Redesigning a nanobody against a GIY-YIG domain

An aspartate stands out on a strand of the target, a GIY-YIG domain-containing protein from Actinomycetes, beside a largely hydrophobic surface of strand and helix. A nanobody is placed against this site and mutated in rounds, each applied to the running best and compared with it. Every structure and outcome is a computed view of the interface, with no laboratory measurement behind it.

Target sequence: MRLARWVIRAVIPVGLIGTYILHRGSSPVYVGRSDTDLRRRLLEHSARARGEYFSYDVHYTSEQAFEVECSLFHALRPALTNVLHPDRPNHLTSPCPFCLDTLGDVLGNRLRTPNL

Starting nanobody: QVQLVESGGGLVQAGGSLRLSCAVSGRTSSRDSYGWFRQAPGKEREFVATIYERFGLELYADSVKGRFTISRDTAKNMVFLQMNSLKIEDTALYYCAVSSLPLAPRSRAIRAVDYWGQGTQVTVSS

Modelled complex:
Amino acid sequence: MRLARWVIRAVIPVGLIGTYILHRGSSPVYVGRSDTDLRRRLLEHSARARGEYFSYDVHYTSEQAFEVECSLFHALRPALTNVLHPDRPNHLTSPCPFCLDTLGDVLGNRLRTPNL
Amino acid sequence: QVQLVESGGGLVQAGGSLRLSCAVSGRTSSRDSYGWFRQAPGKEREFVATIYERFGLELYADSVKGRFTISRDTAKNMVFLQMNSLKIEDTALYYCAVSSLPLAPRSRAIRAVDYWGQGTQVTVSS
């Protein structure tokens, strides 16, 4: 869908927990979530022209949204403009389920690239 | 309950092609993701490909990019893996998978899988 104010207001009700991907052309460039209002978050991105298109899903809980965001972030990471790993929701104690699986890959990359 | 039945495995010469099918039955959601994994003898099960229709994504392991294509027939509730330019290294037991989470092209993708098929053998000869 186009990342435009009129599209977002037409398809996304207020107050939903959700995850989203921002695109330039057919390429994903940013992954995010909202624990409170997916519509407001996408309107902010639209106003700042942070992508051309978006895709999204809605979730019942912030925990589910965090797990989906983490999965998308790790799956798409080389192409993404995200600077920081997804933040946990305030009352969730469980870490990203995917960070520890890549320890061997991360250590291998750090040994080949001195600043990692 | 979800059940997955793979078919289409077999013996093929290097450079050849093969198409795997996965029949999905039972309760599924429009938010489910589907994938293919493989396990060579003496190795851990590894991610091959996923289709993620909710976000319009198809993701592949680096080793199969450009050679393999995942697709889905939603009307028949089937998942396919078209495998072209097959190499001896592609020899493995291939598993269909379904998850309520996006599958990632990394080792932790296995932990996200909710249901597995029984697998179909692909053997690539020289």
């Amino acid at each position: 869908m186009r990342l435009a104010r009129w599209v977002i207001r037409a398809v996304i009700p207020v107050g939903l927990i959700g995850t989203y991907i921002l695109h330039r052309g057919s390429s994903p460039v940013y992954v995010g979530r909202s624990d409170t209002d997916l519509r407001r978050r996408l309107l902010e991105h639209s106003a700042r022209a942070r992508g051309e298109y978006f895709s999204y899903d809605v979730h019942y809980t912030s925990e589910q949204a965090f797990e989906v965001e983490c999965s998308l972030f790790h799956a798409l990471r080389p192409a993404l403009t995200n600077v920081l790993h997804p933040d946990r929701p305030n009352h969730l104690t469980s870490p990203c389920p995917f960070c520890l699986d890549t320890l061997g890959d991360v250590l291998g990359n750090r040994l080949r690239t001195p600043n990692l | 309950q979800v059940q997955l039945v793979e078919s289409g495995g077999g013996l093929v010469q290097a450079g050849g092609s093969l198409r795997l099918s996965c029949a999905v039955s039972g309760r599924t959601s429009s938010r489910d993701s589907y994938g293919w994994f493989r396990q060579a003898p003496g190795k851990e099960r590894e991610f091959v490909a996923t289709i993620y229709e909710r976000f319009g994504l198809e993701l592949y392991a680096d080793s199969v990019k450009g050679r393999f294509t995942i697709s889905r027939d939603t009307a028949k509730n089937m998942v396919f893996l078209q495998m072209n330019s097959l190499k001896i290294e592609d020899t493995a037991l291939y598993y269909c998978a379904v998850s309520s989470l996006p599958l990632a092209p990394r080792s932790r993708a296995i932990r996200a899988v909710d249901y597995w098929g029984q697998g179909t053998q692909v053997t690539v000869s020289s």

Numbering runs sequentially along each chain, without an antibody scheme. All mutations are in the binder.

Round 1. F55K and L57M alter CDR2, and S107R alters CDR3. F55 lies across target T19, Y20, I21, S55, Y56, D57 and L72, L57 touches target L76, and S107 has no steady partner. The predicted binding verdict: worsened. The variant cannot be placed reliably. Putting a charge where the ring lay is a plausible cause, though the mutations cannot be separated.

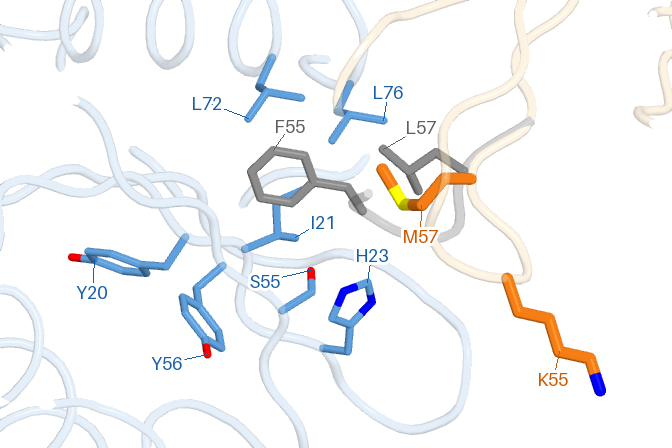
F55K and L57M, overlaid on the earlier pose near target I21, Y56 and L76, with old side chains gray, new ones orange and target residues blue. Each close-up shows one of several predicted models, with close polar atoms joined by dashes; the text goes by what most predictions agree on, which may be fewer bonds.

Round 2. R54I replaces a CDR2 arginine that forms a salt bridge with target D57, and L57I reshapes the leucine against target L76. Effect on affinity: none expected. I54 still packs against D57, I57 keeps L76, and binder F55 adds target V68. The salt bridge appears dispensable here, perhaps offset by packing. The starting design remains the running best.

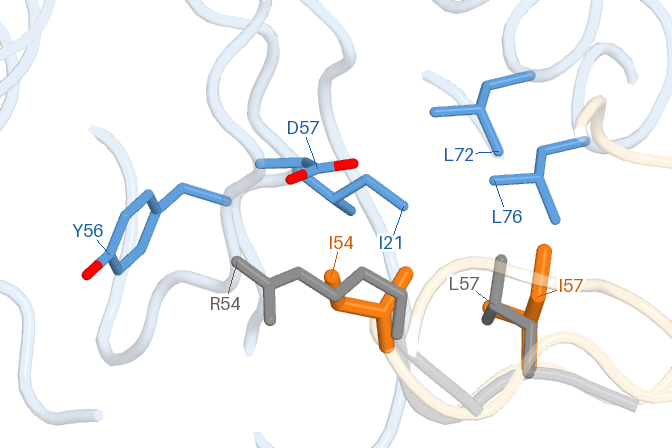
R54I and L57I beside target D57, L72 and L76.

Round 3. L57I returns at the contact with target L76, now with A109N at a CDR3 position lacking steady contact. The pair is expected to lower affinity for the target. No dependable pose emerges. Since L57I was tolerated in round 2, suspicion falls on the polar asparagine, although the accompanying mutations differ.

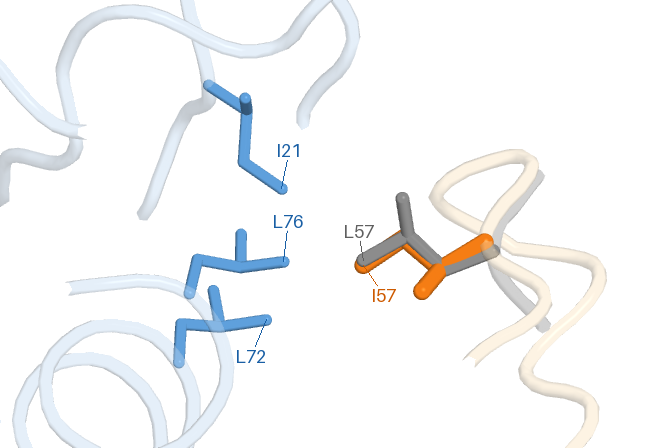
L57I near target I21, L72 and L76.

Round 4. F55L shrinks the ring on the target's strands. P102K replaces a CDR3 proline that packs on target V68, S71 and L72 and hydrogen-bonds to S71 through its backbone, while R106N replaces an arginine grazing target H74 and T102. From what the model says, the set likely diminishes binding greatly. The pose becomes uncertain, possibly because both hydrophobic contacts are disturbed together.

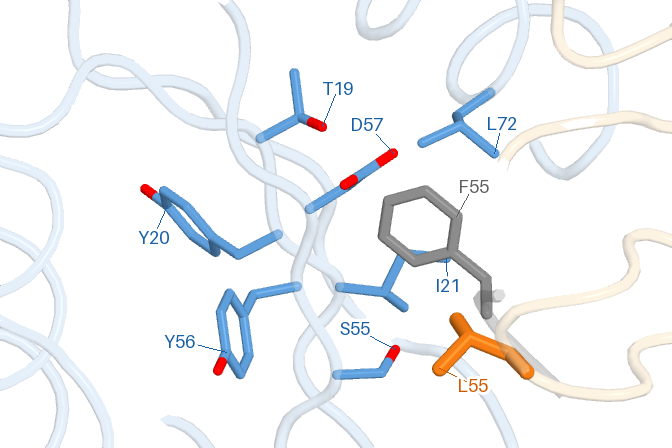
F55L, overlaid on the earlier pose near target I21, Y56 and L72.

Round 5. R108G removes a CDR3 side chain resting on target D101, and A109Y enlarges the unengaged alanine next door. The computed binding verdict: improved. Y109 packs against target S71, A75 and F98 and hydrogen-bonds to the backbone of S71 and A75. G108 only brushes D101, and binder Y52 loses target L72. Tyrosine plausibly suits this spot by offering both a ring and a hydroxyl, though it is not tested alone. Both mutations enter the running best.

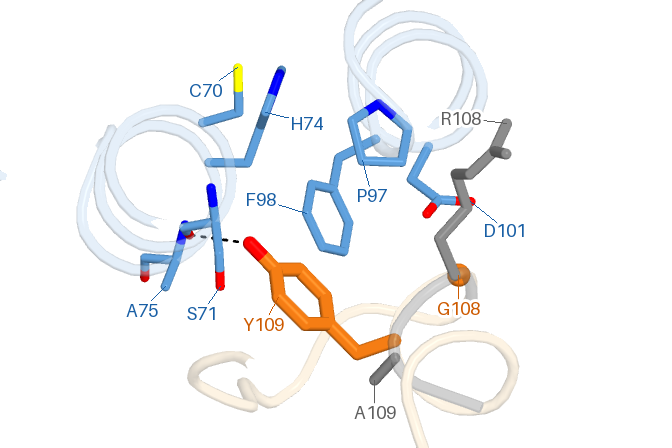
A109Y and R108G beside target S71, A75, F98 and D101.

Round 6. F55L again shrinks the ring on the strands, R106S replaces an arginine now hydrogen-bonded to the backbone of target H74, and G108P stiffens the glycine near target D101. Predicted effect on affinity: detrimental. L55 keeps target I21, S55, Y56 and L72 but loses T19, Y20 and D57. S106 has no steady contact, and P108 skims target F98. Reduced coverage and the lost hydrogen bond may both contribute.

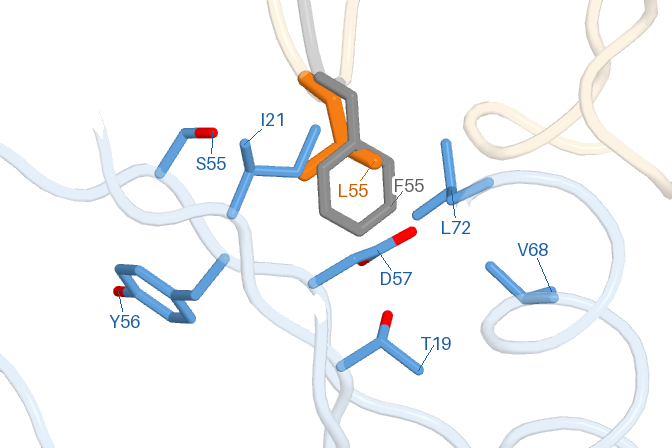
F55L among target T19, I21, Y56, D57 and L72.

Round 7. R31H changes a CDR1 arginine that forms a salt bridge with target D57 and hydrogen-bonds to the backbone of target V58. P102F changes the proline against target V68, S71 and L72. Together they are expected to raise affinity for the target. H31 packs on D57 and hydrogen-bonds to it. F102 keeps the backbone bond to S71 and covers S71, L72 and A75, while binder Y52 picks up V68. A ring probably suits this hydrophobic helix face, but credit belongs to the pair, and both are carried forward.

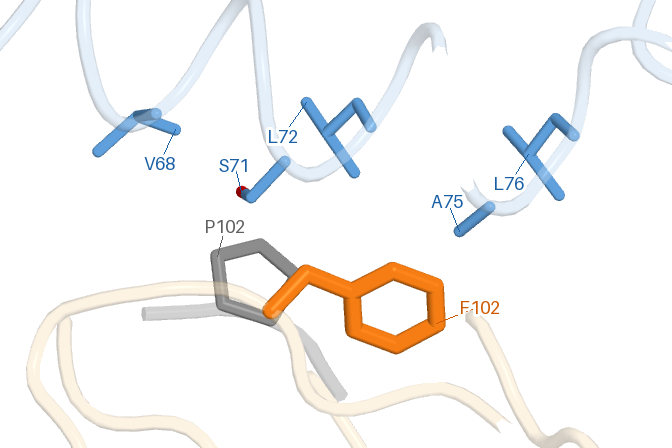
P102F against target S71, L72 and A75.

Round 8. H31D replaces the histidine bonded to target D57, and R106N replaces the arginine bonded to the backbone of target H74. From what the model says, they likely diminish binding sharply. The binder finds no settled position. An aspartate facing D57 should be repelled, and asparagine may be too short to reach H74.

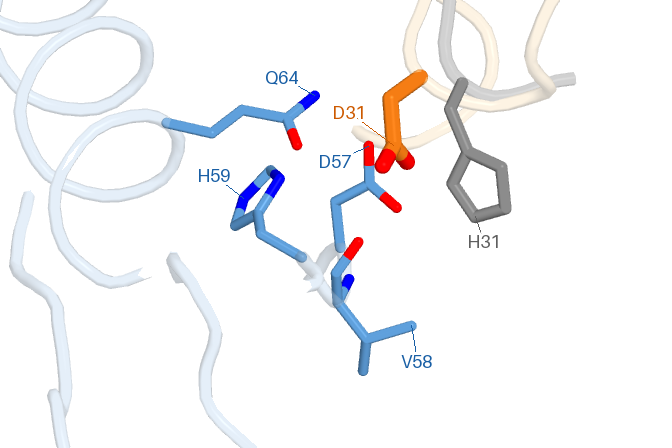
H31D, overlaid on the earlier pose near target D57, V58 and H59.

Round 9. Y52P replaces a CDR2 tyrosine that hydrogen-bonds to target D57 and packs on target V68 and L72. S107M enlarges a serine grazing target D101. The predicted binding verdict: much worsened. No reliable pose is found. Proline removes the ring and restricts the backbone, a likely problem, although S107M may contribute.

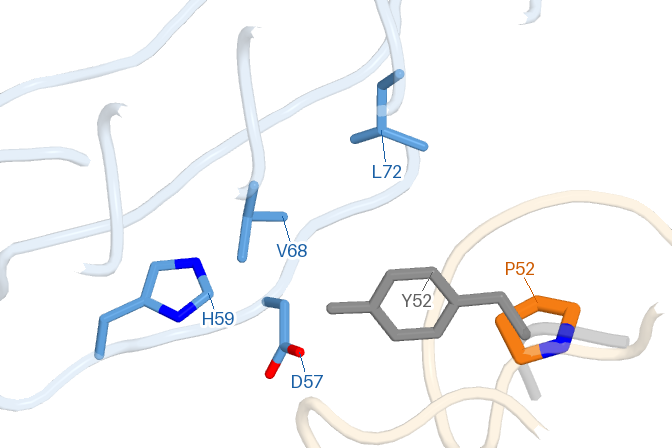
Y52P, overlaid on the earlier pose near target D57, V68 and L72.

Round 10. Y52L and F55N replace the CDR2 rings that share target D57 and L72, with F55 also covering the neighbouring strand residues. Expected effect on affinity: strongly detrimental. The binder's placement is unresolved. Smaller side chains, one of them polar, probably leave this hydrophobic patch poorly covered.

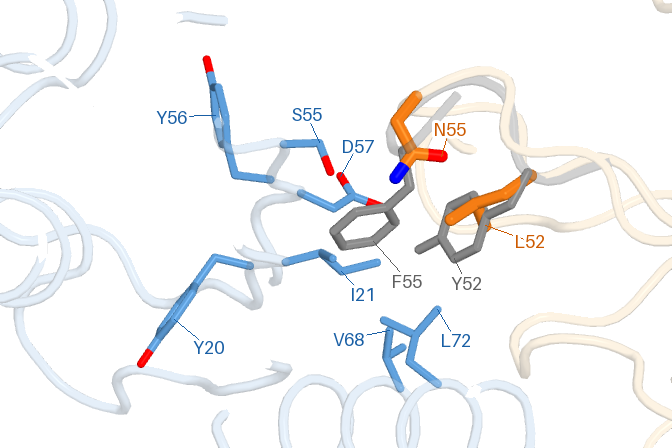
F55N and Y52L, overlaid on the earlier pose near target I21, D57, V68 and L72.

Round 11. R54Q neutralizes the arginine paired with target D57, L59Y enlarges a CDR2 leucine skimming target A75, and R106N shortens the arginine bonded to target H74. The set is expected to lower affinity considerably. Q54 packs on D57 and hydrogen-bonds to the backbone of target Y56, Y59 meets target L76, and N106 has no steady partner. The new contacts apparently fail to repay the lost ones, though round 2 cautions against blaming the salt bridge alone.

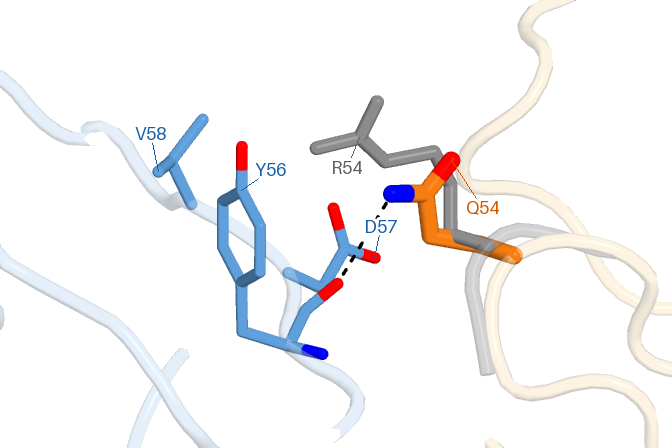
R54Q beside target Y56, D57 and V58.

Round 12. R54N alters the same partner of target D57. Y109F removes the hydroxyl from the tyrosine that bonds to the backbone of target S71 and A75, and A112S changes a CDR3 alanine against target F98. From what the model says, these likely diminish binding. N54 hydrogen-bonds to D57 and S112 stays on F98. F109 packs on target H74, A75 and F98 but loses the hydrogen bonds, while binder Y52 and R106 release target V68 and H74, respectively. The hydroxyl may help seat the loop.

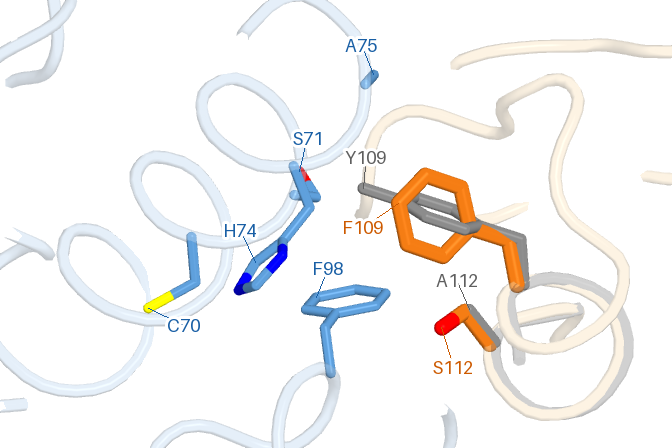
Y109F and A112S beside target S71, A75 and F98.

Round 13. L59F enlarges the leucine near target A75, and S107R enlarges the serine near target D101. The modelled binding verdict: greatly worsened. F59 packs on target A75 and L76, but R107 finds no steady partner. Binder Y52, L57 and R106 lose target V68, I21 and H74, respectively. Added bulk may shift the binder, buying local contact at a cost elsewhere.

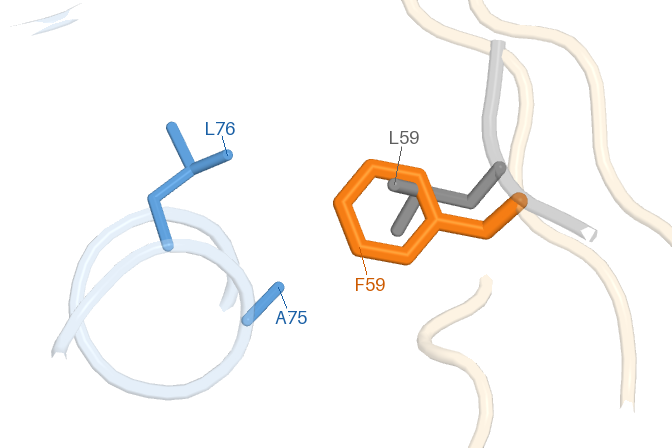
L59F beside target A75 and L76.

Round 14. L57R replaces the leucine now packed on target I21, and S107R again replaces the serine near target D101. Predicted effect on affinity: heavily detrimental. No trustworthy pose results. A charge probably fits poorly against I21, but S107R has accompanied a decline at every appearance and is also suspect.

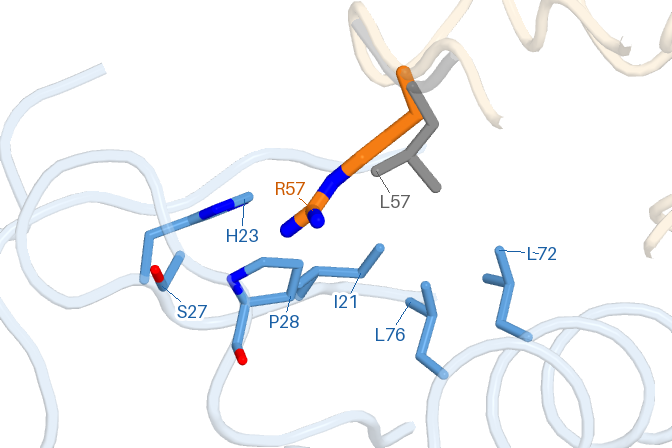
L57R, overlaid on the earlier pose near target I21, P28 and L76.

Round 15. F55P replaces the ring on the strands, L101R replaces a CDR3 leucine against target E67, V68 and F98, and Y109F alters the tyrosine bonded to target S71 and A75. The combination is expected to lower affinity steeply. Its pose is indeterminate. Although arginine might pair with E67, the loss of hydrophobic packing and hydrogen bonds plausibly outweighs that prospect.

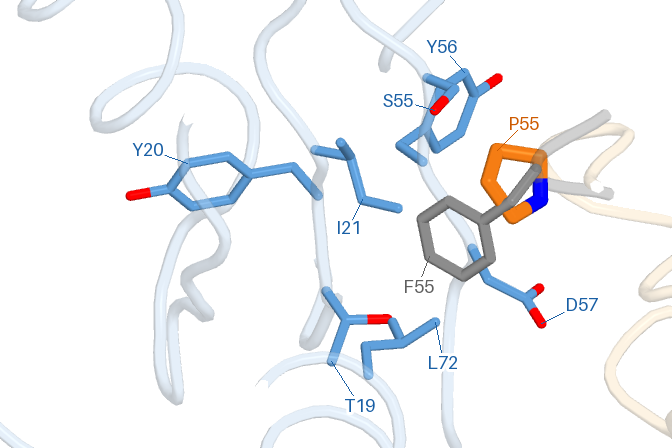
F55P, overlaid on the earlier pose near target I21, Y56 and L72.

Round 16. R54W replaces the arginine paired with target D57, and L59F replaces the leucine skimming target A75. From what the model says, the pair likely diminishes binding severely. The variant cannot be positioned with confidence. Crowding is possible at either site, and an aromatic residue at 59 has now accompanied a large decline each time it was tried.

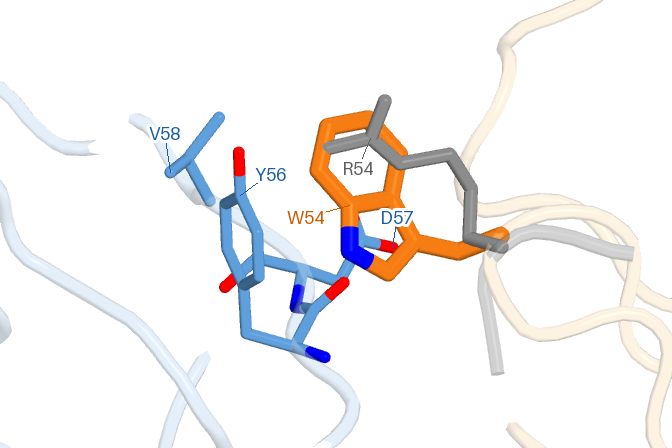
R54W, overlaid on the earlier pose near target Y56, D57 and V58.

Round 17. Y52W enlarges the tyrosine touching target D57, V68 and L72. G108R restores the original arginine near target D101, and I110L changes a CDR3 residue with no steady contact. The predicted binding verdict: improved. W52 gives up the hydrogen bond to D57 but packs on V68 and L72, and R108 packs on target F98 and bonds to its backbone. L110 remains unengaged. Binder F55 trades target Y20 for V68 and a backbone bond to target S55, and binder F102 reaches target L76. A broader ring and an anchored arginine may both help. All three mutations join the running best.

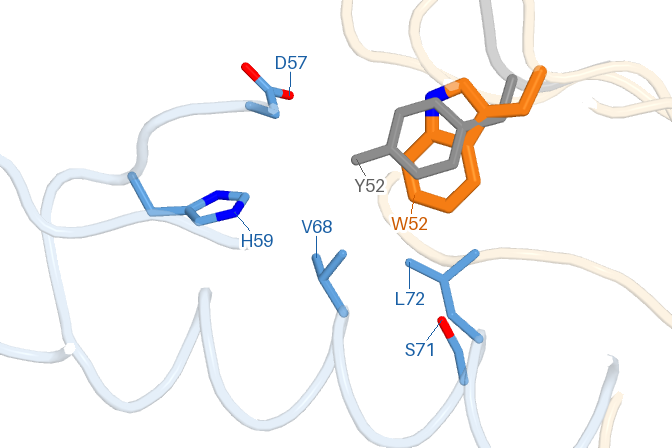
Y52W beside target D57, V68 and L72.

Round 18. R54F replaces the arginine engaging target Y56 and D57, F55E replaces the ring spanning strands and helix, and R108L replaces the arginine on target F98. Expected effect on affinity: strongly detrimental. No convincing pose remains. A glutamate on a hydrophobic patch beside D57 is chemically unfavorable, though either lost arginine may also matter.

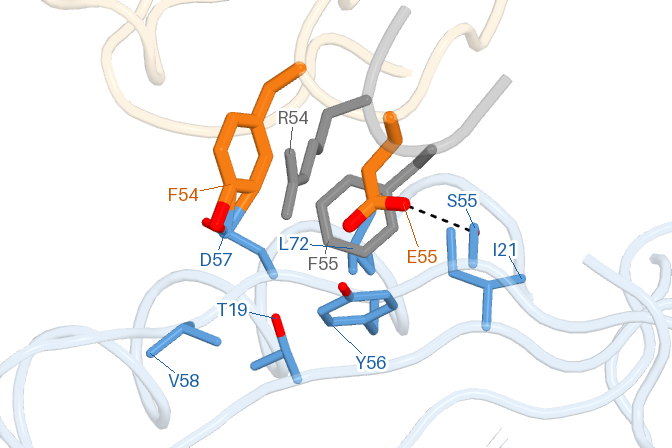
F55E and R54F near target I21, Y56, D57 and L72.

The overall best is the design from round 17, carrying R31H, Y52W, P102F, A109Y and I110L, with R108 restored. It is predicted to bind far better than the start, with a confidently modelled interface.

Final nanobody: QVQLVESGGGLVQAGGSLRLSCAVSGRTSSHDSYGWFRQAPGKEREFVATIWERFGLELYADSVKGRFTISRDTAKNMVFLQMNSLKIEDTALYYCAVSSLFLAPRSRYLRAVDYWGQGTQVTVSS

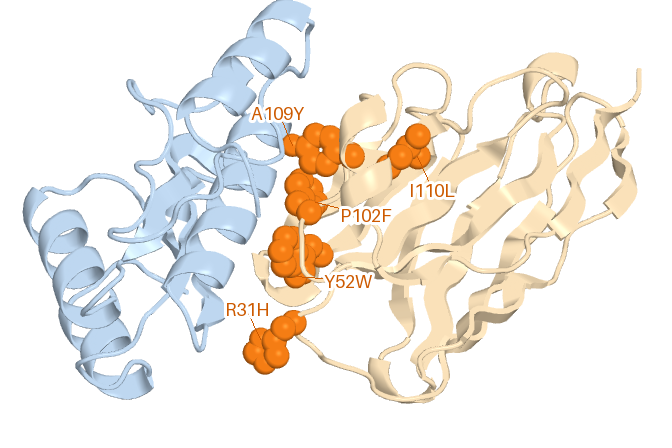
The final complex, with the target pale blue, the binder pale orange and side chains that differ from the start as orange spheres.

For this target, the predictions favor aromatic coverage edged with hydrogen bonds. They favor binder F55 across the strands around target I21 and Y56, W52 on target V68 and L72, and F102 along the helix from target S71 to L76. Binder Y109 packs between that helix and target F98 while bonding to the helix backbone. Leucines at binder 57 and 101 supply further hydrophobic packing. Hydrogen-bond donors, binder H31 and R54, suit target D57, and binder R108 suits the backbone of target F98.

The predictions argue against replacing F55, putting acids near target D57, introducing charges at binder 57, 101 or 102, and adding bulk at binder 59 or 107. They also favor keeping binder R106 and the hydroxyl of Y109. Because the mutations always came in groups, these preferences are inferences from combinations.